The target is bacterial thioredoxin: MATTAITPENFESEVKQAGKPVLIDFWAPWCGPCRQIAPALEELSDEMDGVTIAKLNTDDHPDLAAEFGIKGIPTMILFKDGKPVSTKVGAQPKSSIKDWLDSETA

The starting antibody Fv, with VH and VL each numbered sequentially: VH: QVQLVQSGAEVKKPGASVKVSCKASGYTFTKYDMNWVRQAPGQGLEWMGEIVIKRDVEYYDEKFQGRVTMTRDTSISTAYMELSRLRSDDTAVYYCARAEPSPELSADYWGQGTTVTVSS VL: DIQMTQSPSFLSASVGDRVTITCRASQSISSTLAWYQQKPEKAPKRLIYKASSLSSGVPSRFSGSGSGTEFTLTISSLQPEDFATYYCQQVFAHPATFGQGTKLEIK

Structure prediction before any mutation:
């Protein structure tokens, strides 16, 4: 339903041991484009059953973000079995995010 | 202080592979990422890829996808870049470059470069 | 991919001149841009990170500005050792692309 907040403490259970792909949106409160895509991610979280949509606040967890080579934000990384498999950087329209996730989770 | 020391020059034939090493010293190897950048004779800098040392996560430029493999051995603080199915236009100087985490995000220290020559 | 376009590609100038090199990104990269100097047969050296922050040990005659899509590197009073090739790089997204370079030569 609502997007899940990812932390160092729940990464193993929510991402690595998840039973389906996990999209993580890497964001920060000061990031205007991050706020721009947030409503679309909440809508997709309600609409899509084949992927978990989660968020990681890079201000709160900079070390975890750095472990995945995060540069600019927003960055969306699709994880399968705890490993990054596809990346989109920058704000994207809802339809682009949906099409991307559909193609990666077919 | 911080040093990146690369393996020596290589001469290869088309179709072969090359593996360049980059030994890091003077810093905590797992706290930074390693970039690989090449420069053909008389040309500009070309980003090839990055390995996130801590998690062994790689990002490659699509141009090299399928031919490049970036690895590391944290026990000896060494990163590697292997390029396969070499062509004459792969002749270049290959650099390793340490990438800082946020907020700098860019290469603060570079290896001396490794010249790879591909000729028949 | 984010394309980085430098201008000019070639610049001839005299010692003491003020020099400006520009770099344009094909999409916004916020301030995640670095500038490098490269002398012949040497590895690049970082001058500027985060668009405007001066790297340690770099002379104050170098400065950077810009955000979004337009960036500049300025040398306020050119010195003999500044004749080199200059590159911008966006570090906003993978692949972390470079501009094509600006070769700065003595007039």
């Amino acid at each position: 339903m609502a997007t899940t907040a990812i932390t160092p403490e729940n990464f193993e259970s929510e991402v690595k041991q998840a039973g389906k792909p996990v999209l993580i949106d890497f964001w920060a409160p000061w990031c205007g484009p991050c706020r721009q895509i947030a409503p679309a991610l909440e809508e997709l979280s309600d609409e899509m059953d084949g992927v978990t949509i989660a968020k990681l606040n890079t201000d709160d967890h900079p070390d975890l973000a750095a472990e995945f080579g995060i540069k600019g934000i927003p960055t969306m990384i699709l994880f399968k079995d705890g490993k990054p498999v596809s990346t989109k950087v920058g704000a994207q329209p809802k339809s682009s995010i949906k099409d991307w996730l559909d193609s990666e989770t077919a | 202080q911080v040093q990146l020391v690369q393996s020596g020059a290589e001469v290869k034939k088309p179709g072969a592979s090359v593996k360049v090493s980059c030994k890091a010293s003077g810093y905590t190897f797992t706290k930074y990422d390693m970039n690989w950048v090449r420069q053909a004779p008389g040309q500009g800098l070309e980003w090839m890829g990055e390995i996130v040392i801590k998690r062994d996560v790689e990002y490659y430029d699509e141009k090299f996808q399928g031919r490049v493999t970036m690895t590391r051995d944290t026990s000896i603080s060494t990163a590697y870049m292997e390029l396969s199915r070499l062509r004459s236009d792969d002749t270049a100087v290959y650099y390793c470059a340490r990438a800082e985490p946020s907020p700098e995000l860019s290469a603060d220290y570079w290896g001396q470069g490794t010249t790879v020559t591909v000729s028949s | 991919d984010i394309q980085m376009t430098q201008s000019p590609s070639f610049l001839s100038a005299s010692v003491g001149d003020r020099v400006t090199i520009t770099c344009r990104a094909s999409q916004s990269i916020s301030s995640t841009l670095a500038w490098y100097q490269q002398k012949p047969e040497k590895a690049p050296k970082r001058l500027i990170y985060k668009a405007s922050s001066l790297s340690s040990g770099v002379p104050s005659r170098f400065s950077g500005s810009g955000s979004g899509t337009e960036f500049t590197l300025t040398i306020s009073s050119l010195q003999p050792e500044d004749f080199a090739t200059y590159y911008c790089q966006q570090v906003f997204a993978h692949p972390a692309t470079f501009g094509q370079g600006t070769k700065l030569e003595i007039k």

All structures and outcomes here are computed rather than measured, with each effect judged at the predicted interface.

## Trial 1: VH D33E

VH D33E, in CDR-H1, improves the modelled interface. Aspartate and glutamate both form a salt bridge with target K71, so the gain may come from the longer side chain meeting the lysine at a more comfortable distance. This variant becomes the template, the design on which further mutations are made.

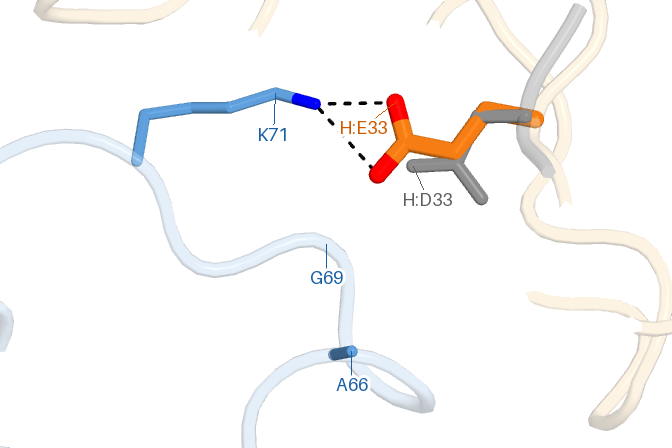
VH D33E near target A66, G69 and K71, with the old side chain gray, the new one orange and target residues blue. Dashes in these pictures mark polar contacts in a single prediction; only those that persist from model to model count as bonds in the text.

## Trial 2: VL T32R

With VL T32R in CDR-L1, the design is predicted to bind more weakly. Threonine has no stable contact with the target, whereas arginine hydrogen-bonds to the backbone of target K71. That bond may not repay the cost of ordering a long, positive side chain near a lysine. The template is unchanged.

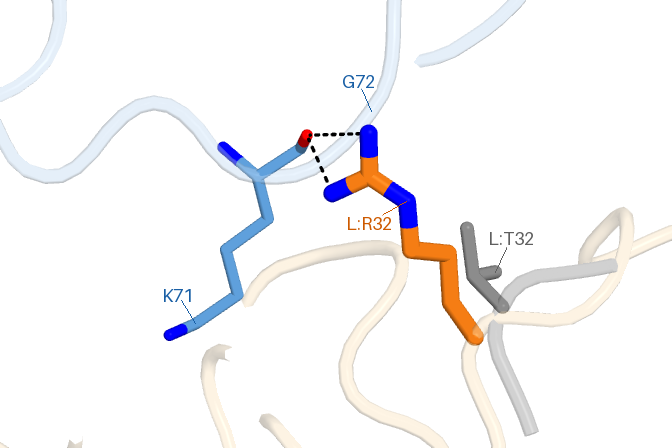
VL T32R beside target K71 and G72.

## Trial 3: VL F92W

The modelled interface deteriorates with VL F92W in CDR-L3. Both residues pack against target G72 and V89 and share a main-chain hydrogen bond with that glycine. The contacts do not explain the loss, and phenylalanine stays.

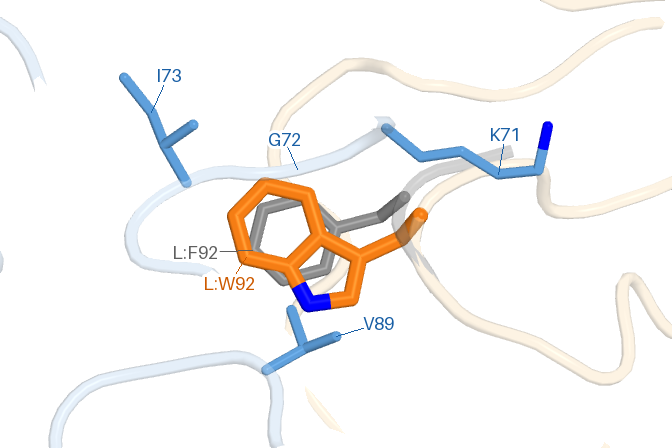
VL F92W with target K71, G72, I73 and V89.

## Trial 4: VH E58L

VH E58L, in CDR-H2, leaves predicted binding about the same. Neither glutamate nor leucine touches the target consistently, which fits the lack of response to removing a charge. The mutation is not kept.

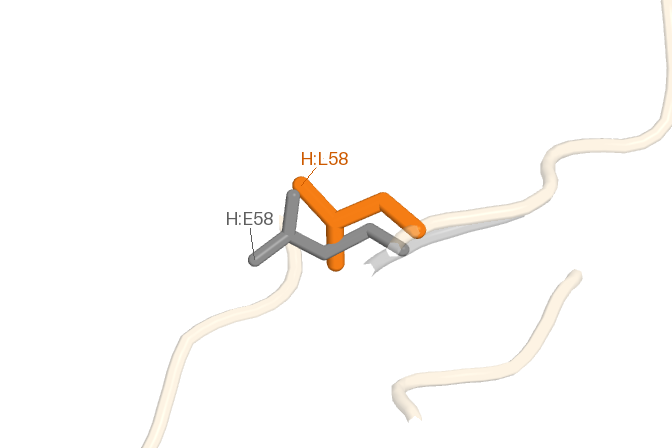
VH E58L, with no target residue close enough to draw.

## Trial 5: VH V52T and VH P101D

Pairing VH V52T in CDR-H2 with VH P101D in CDR-H3 makes the modelled interface deteriorate sharply. In the template, the valine rests against target E67 and the proline grazes target A66. The variant cannot be placed reliably, so its contacts are unknown. Added polarity or a looser loop could be responsible, but the two effects are not separated. Both mutations are dropped.

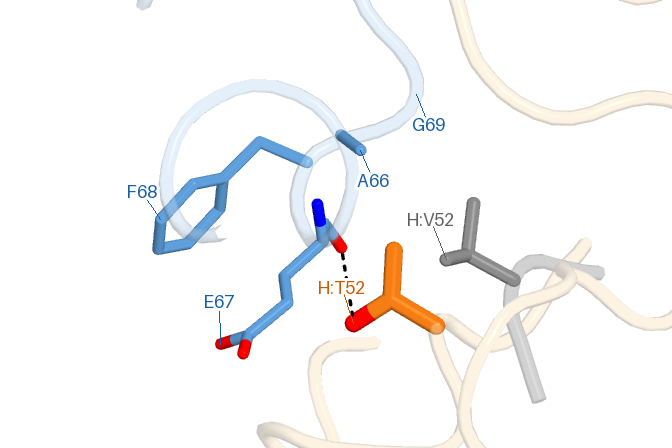
VH V52T with target A66, E67, F68 and G69.

## Trial 6: VL A93T

The CDR-L3 variant VL A93T is predicted to bind more tightly and becomes the template. Alanine packs against target V89, while threonine only brushes target K71, G72 and V89.

The larger changes lie elsewhere. VH E58 gains a backbone hydrogen bond to target T87, and VH Y59 settles against target G69 and T87. Meanwhile, VH V52 and VH K54 lose their packing with target E67, as does VL F92 with target G72. The benefit seems to come from a shift in how the whole Fv sits.

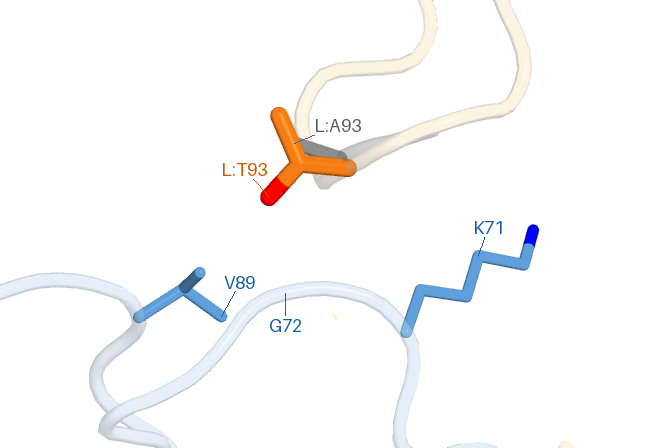
VL A93T near target K71, G72 and V89, with the old binder laid onto the new pose.

## Trial 7: VH V52A and VL H94Y

Together, VH V52A and the CDR-L3 mutation VL H94Y give much weaker predicted binding. The valine lightly touches target E67, F68 and G69, and the histidine lies against target K71 and V89. No dependable pose emerges for the variant. Tyrosine may be too bulky for the histidine's place, though this trial cannot assign blame, and the template stands.

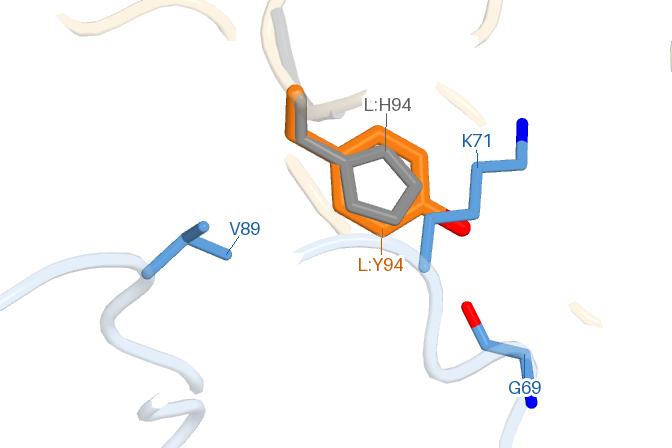
VL H94Y laid onto the earlier design's pose, with target G69, K71 and V89.

## Trial 8: VL T93S

VL T93S causes the modelled interface to deteriorate. Serine keeps the faint contacts with target K71 and G72 but loses the one with target V89. Since threonine outperforms both alanine and serine, its branched shape probably matters more than a hydroxyl alone. Threonine is retained.

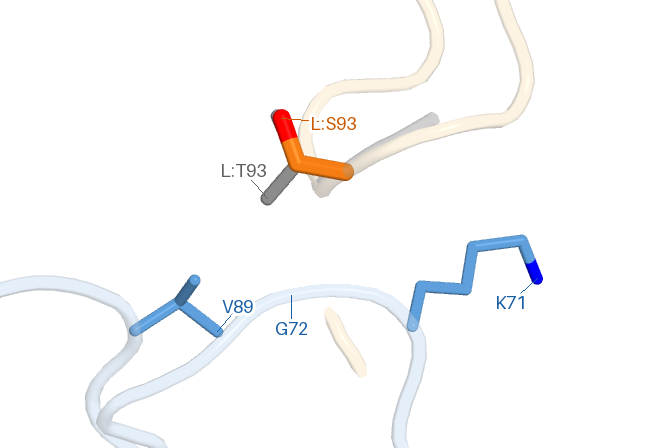
VL T93S beside target K71, G72 and V89.

## Trial 9: VL V91D and VL H94D

A design carrying VL V91D and VL H94D, both in CDR-L3, is predicted to bind far more weakly. The valine originally skims target K71, and the histidine packs against target K71 and V89. Acids might seem suited to that lysine, but the variant has no trustworthy pose. The pair may crowd negative charge near VH E33 and VH E50 while giving up packing. Neither is kept.

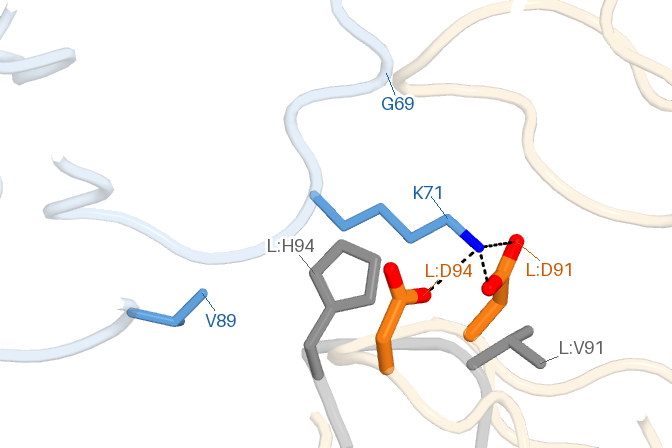
VL H94D and VL V91D with target G69, K71 and V89.

## Trial 10: VL A96D

Predicted binding weakens with VL A96D in CDR-L3. Alanine makes no lasting contact, while aspartate packs against target K71 and forms a salt bridge with it. However, the rearrangement of trial 6 reverses: the older packing at target E67 and G72 returns, VH E58 loses its bond to target T87, and VH Y59 loses its packing with target G69 and T87. The new bridge appears to draw the Fv into a less favorable position, so alanine stays.

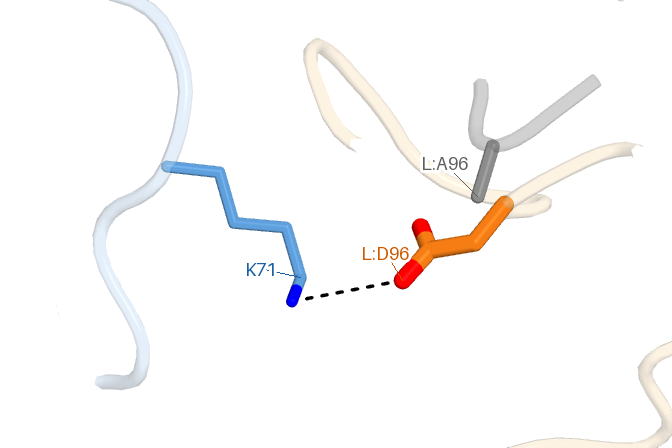
VL A96D beside target K71.

## Trial 11: VH E58L and VL T32R

When VH E58L and VL T32R are combined, the modelled interface improves greatly, and both enter the template. Leucine preserves the backbone hydrogen bond to target T87, which needs no acidic side chain. Arginine just reaches target K71, where threonine had no regular contact.

These small changes do not account for so large a gain. Tried singly before VL A93T, the leucine was neutral and the arginine unfavorable, so the result may depend on their pairing or on the shifted pose.

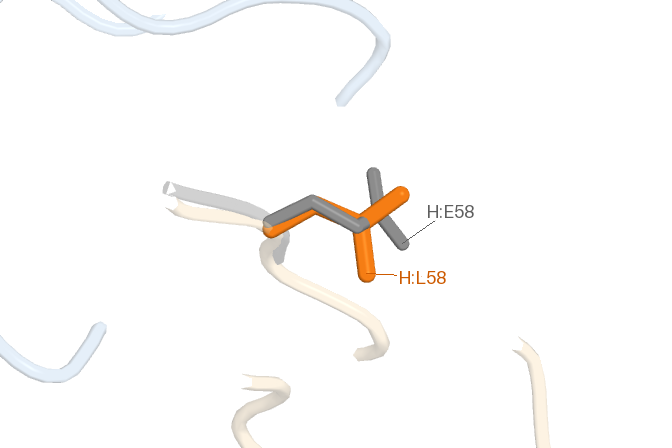
VH E58L, with no target residue within drawing range.

## Trial 12: VH V52A and VH L105S

VH V52A with the CDR-H3 mutation VH L105S yields tighter predicted binding, and both are carried forward. Alanine packs against target F68, which valine only grazed. Serine, like leucine, makes marginal contact with target K71. Elsewhere, VH E33 recovers a salt bridge to target K71 that had lapsed, VH K54 again meets target E67, and VH V57 gains packing with target I77. Smaller side chains may let the loops sit closer, although neither mutation can be credited alone.

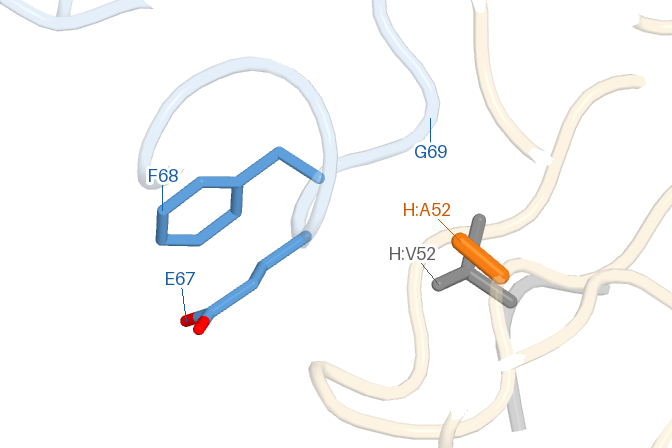
VH V52A with target E67, F68 and G69.

## Trial 13: VH E33N

The modelled interface holds about level with VH E33N. Asparagine gives up the salt bridge to target K71 and only brushes target A66 and G69. VH S105 now hydrogen-bonds to that lysine, including through a backbone bond, which plausibly compensates. The template keeps glutamate.

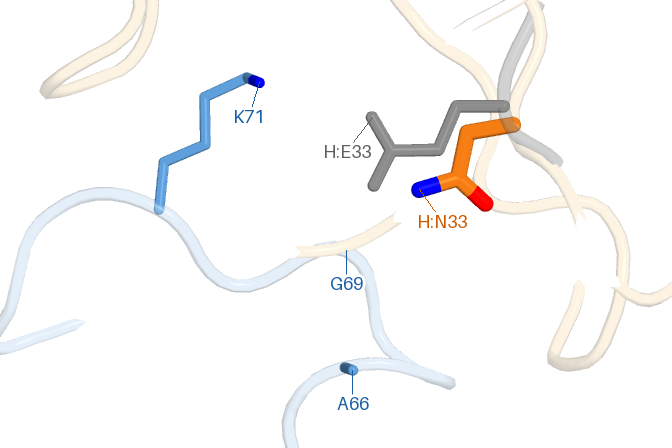
VH E33N near target A66, G69 and K71.

## Trial 14: VH K54N

With VH K54N in CDR-H2, the design is predicted to bind much more weakly. Both residues pack against target E67, and asparagine even adds a hydrogen bond between the two backbones. The contacts alone do not explain the drop, but losing a positive charge near that glutamate is a plausible cause. Lysine remains.

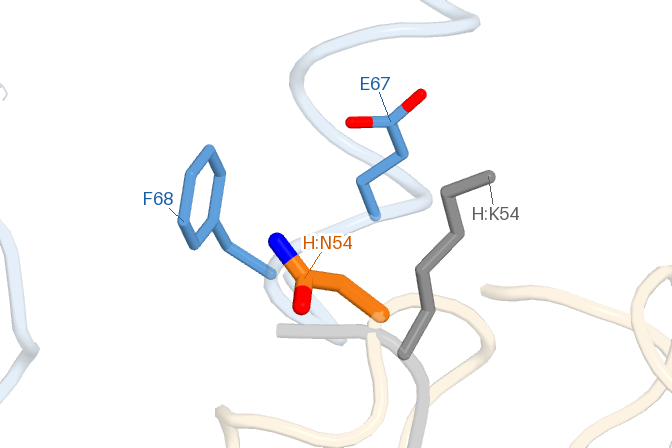
VH K54N beside target E67 and F68.

## Trial 15: VH V57Y

The modelled interface deteriorates severely on introducing VH V57Y in CDR-H2. Valine fits against a hydrophobic patch formed by target F68, I77 and P84, while the tyrosine variant cannot be positioned with confidence. A large ring with a polar tip probably overfills this site, and the mutation is discarded.

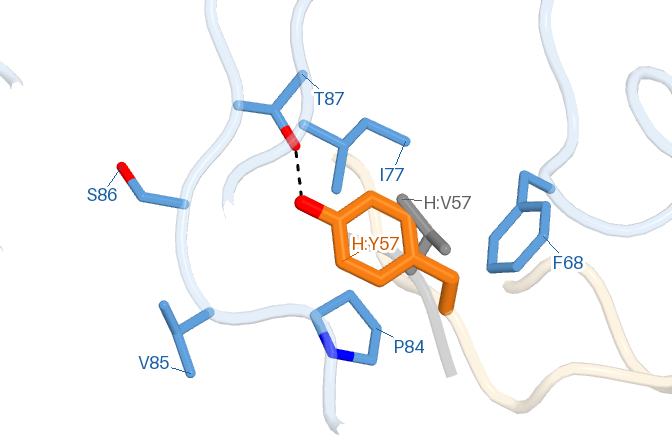
VH V57Y with target F68, I77, P84 and T87 among the surrounding residues.

## Trial 16: VL H94R

VL H94R weakens predicted binding by a wide margin. Arginine packs against target K71, as histidine does, and adds a hydrogen bond to the backbone of target G69, but it brings a positive charge close to the lysine. VH Y59 also loses its packing with target V89, and VL F92 its main-chain bond to target G72. Repulsion and bulk likely disturb the neighboring contacts, so histidine stays.

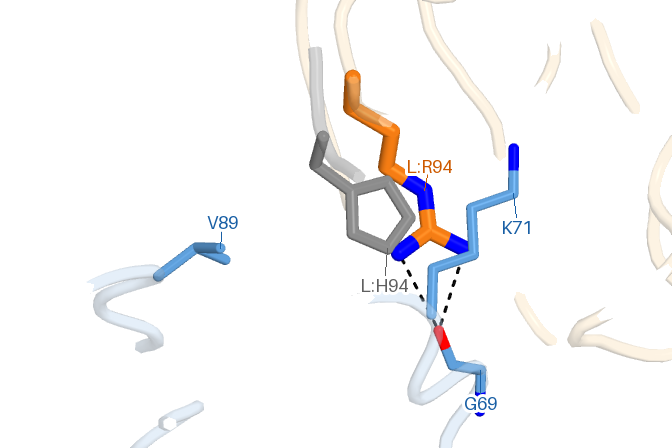
VL H94R with target G69, K71 and V89.

## Trial 17: VL F92I

Predicted binding is essentially unchanged by VL F92I. Isoleucine makes the same backbone-to-backbone hydrogen bond with target G72 as phenylalanine, suggesting that an aromatic ring is dispensable here. The template is left as it is.

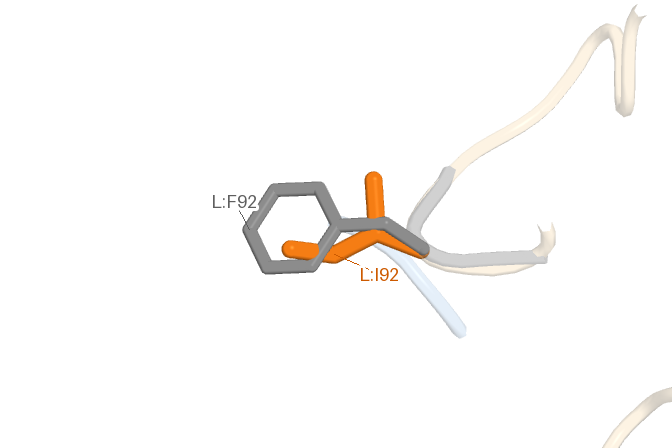
VL F92I, with no target residue near enough to show.

## The final design

The best design is the template from trial 12, which has a confidently modelled interface and is predicted to bind far more tightly than the start. It carries VH D33E, V52A, E58L and L105S, along with VL T32R and A93T.

Its sequence: VH: QVQLVQSGAEVKKPGASVKVSCKASGYTFTKYEMNWVRQAPGQGLEWMGEIAIKRDVLYYDEKFQGRVTMTRDTSISTAYMELSRLRSDDTAVYYCARAEPSPESSADYWGQGTTVTVSS VL: DIQMTQSPSFLSASVGDRVTITCRASQSISSRLAWYQQKPEKAPKRLIYKASSLSSGVPSRFSGSGSGTEFTLTISSLQPEDFATYYCQQVFTHPATFGQGTKLEIK

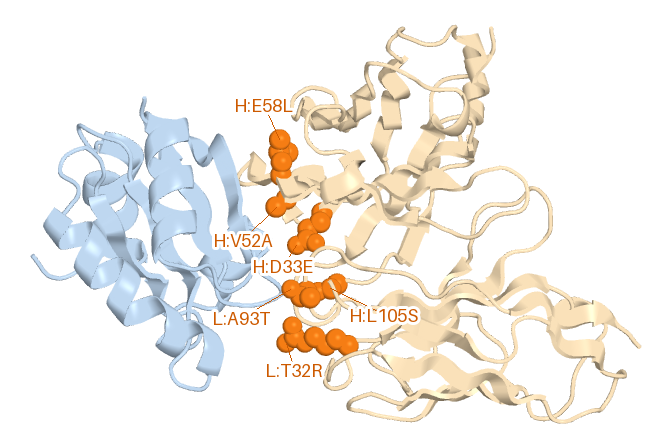
The final complex, with the target pale blue, the binder pale orange and side chains that differ from the start as orange spheres.

The predictions favor a binder that meets target K71 with glutamates at VH 33 and VH 50 and a histidine at VL 94. Asparagine can serve at VH 33 when VH S105 is there to bond to the lysine. Near target E67, they favor positive side chains, with VH K54 packing and VH R55 forming a salt bridge. Compact nonpolar residues suit the hydrophobic patch, where VH A52 meets target F68 and VH V57 covers target F68, I77 and P84.

Hydrogen bonds involving the backbone link VH L58 to target T87, VH Y59 to target F68 and VL F92 to target G72, and the tyrosine also packs across target G69, T87 and V89. Threonine is preferred at VL 93, and phenylalanine or isoleucine at VL 92. VH L58 with VL R32, and VH A52 with VH S105, are supported only as pairs.

The models disfavor extra bulk at VH 57 or VL 92, arginine at VL 94, loss of the lysine at VH 54, and added acids in CDR-L3. They also argue against gaining a single hydrogen bond or salt bridge at the expense of the surrounding fit.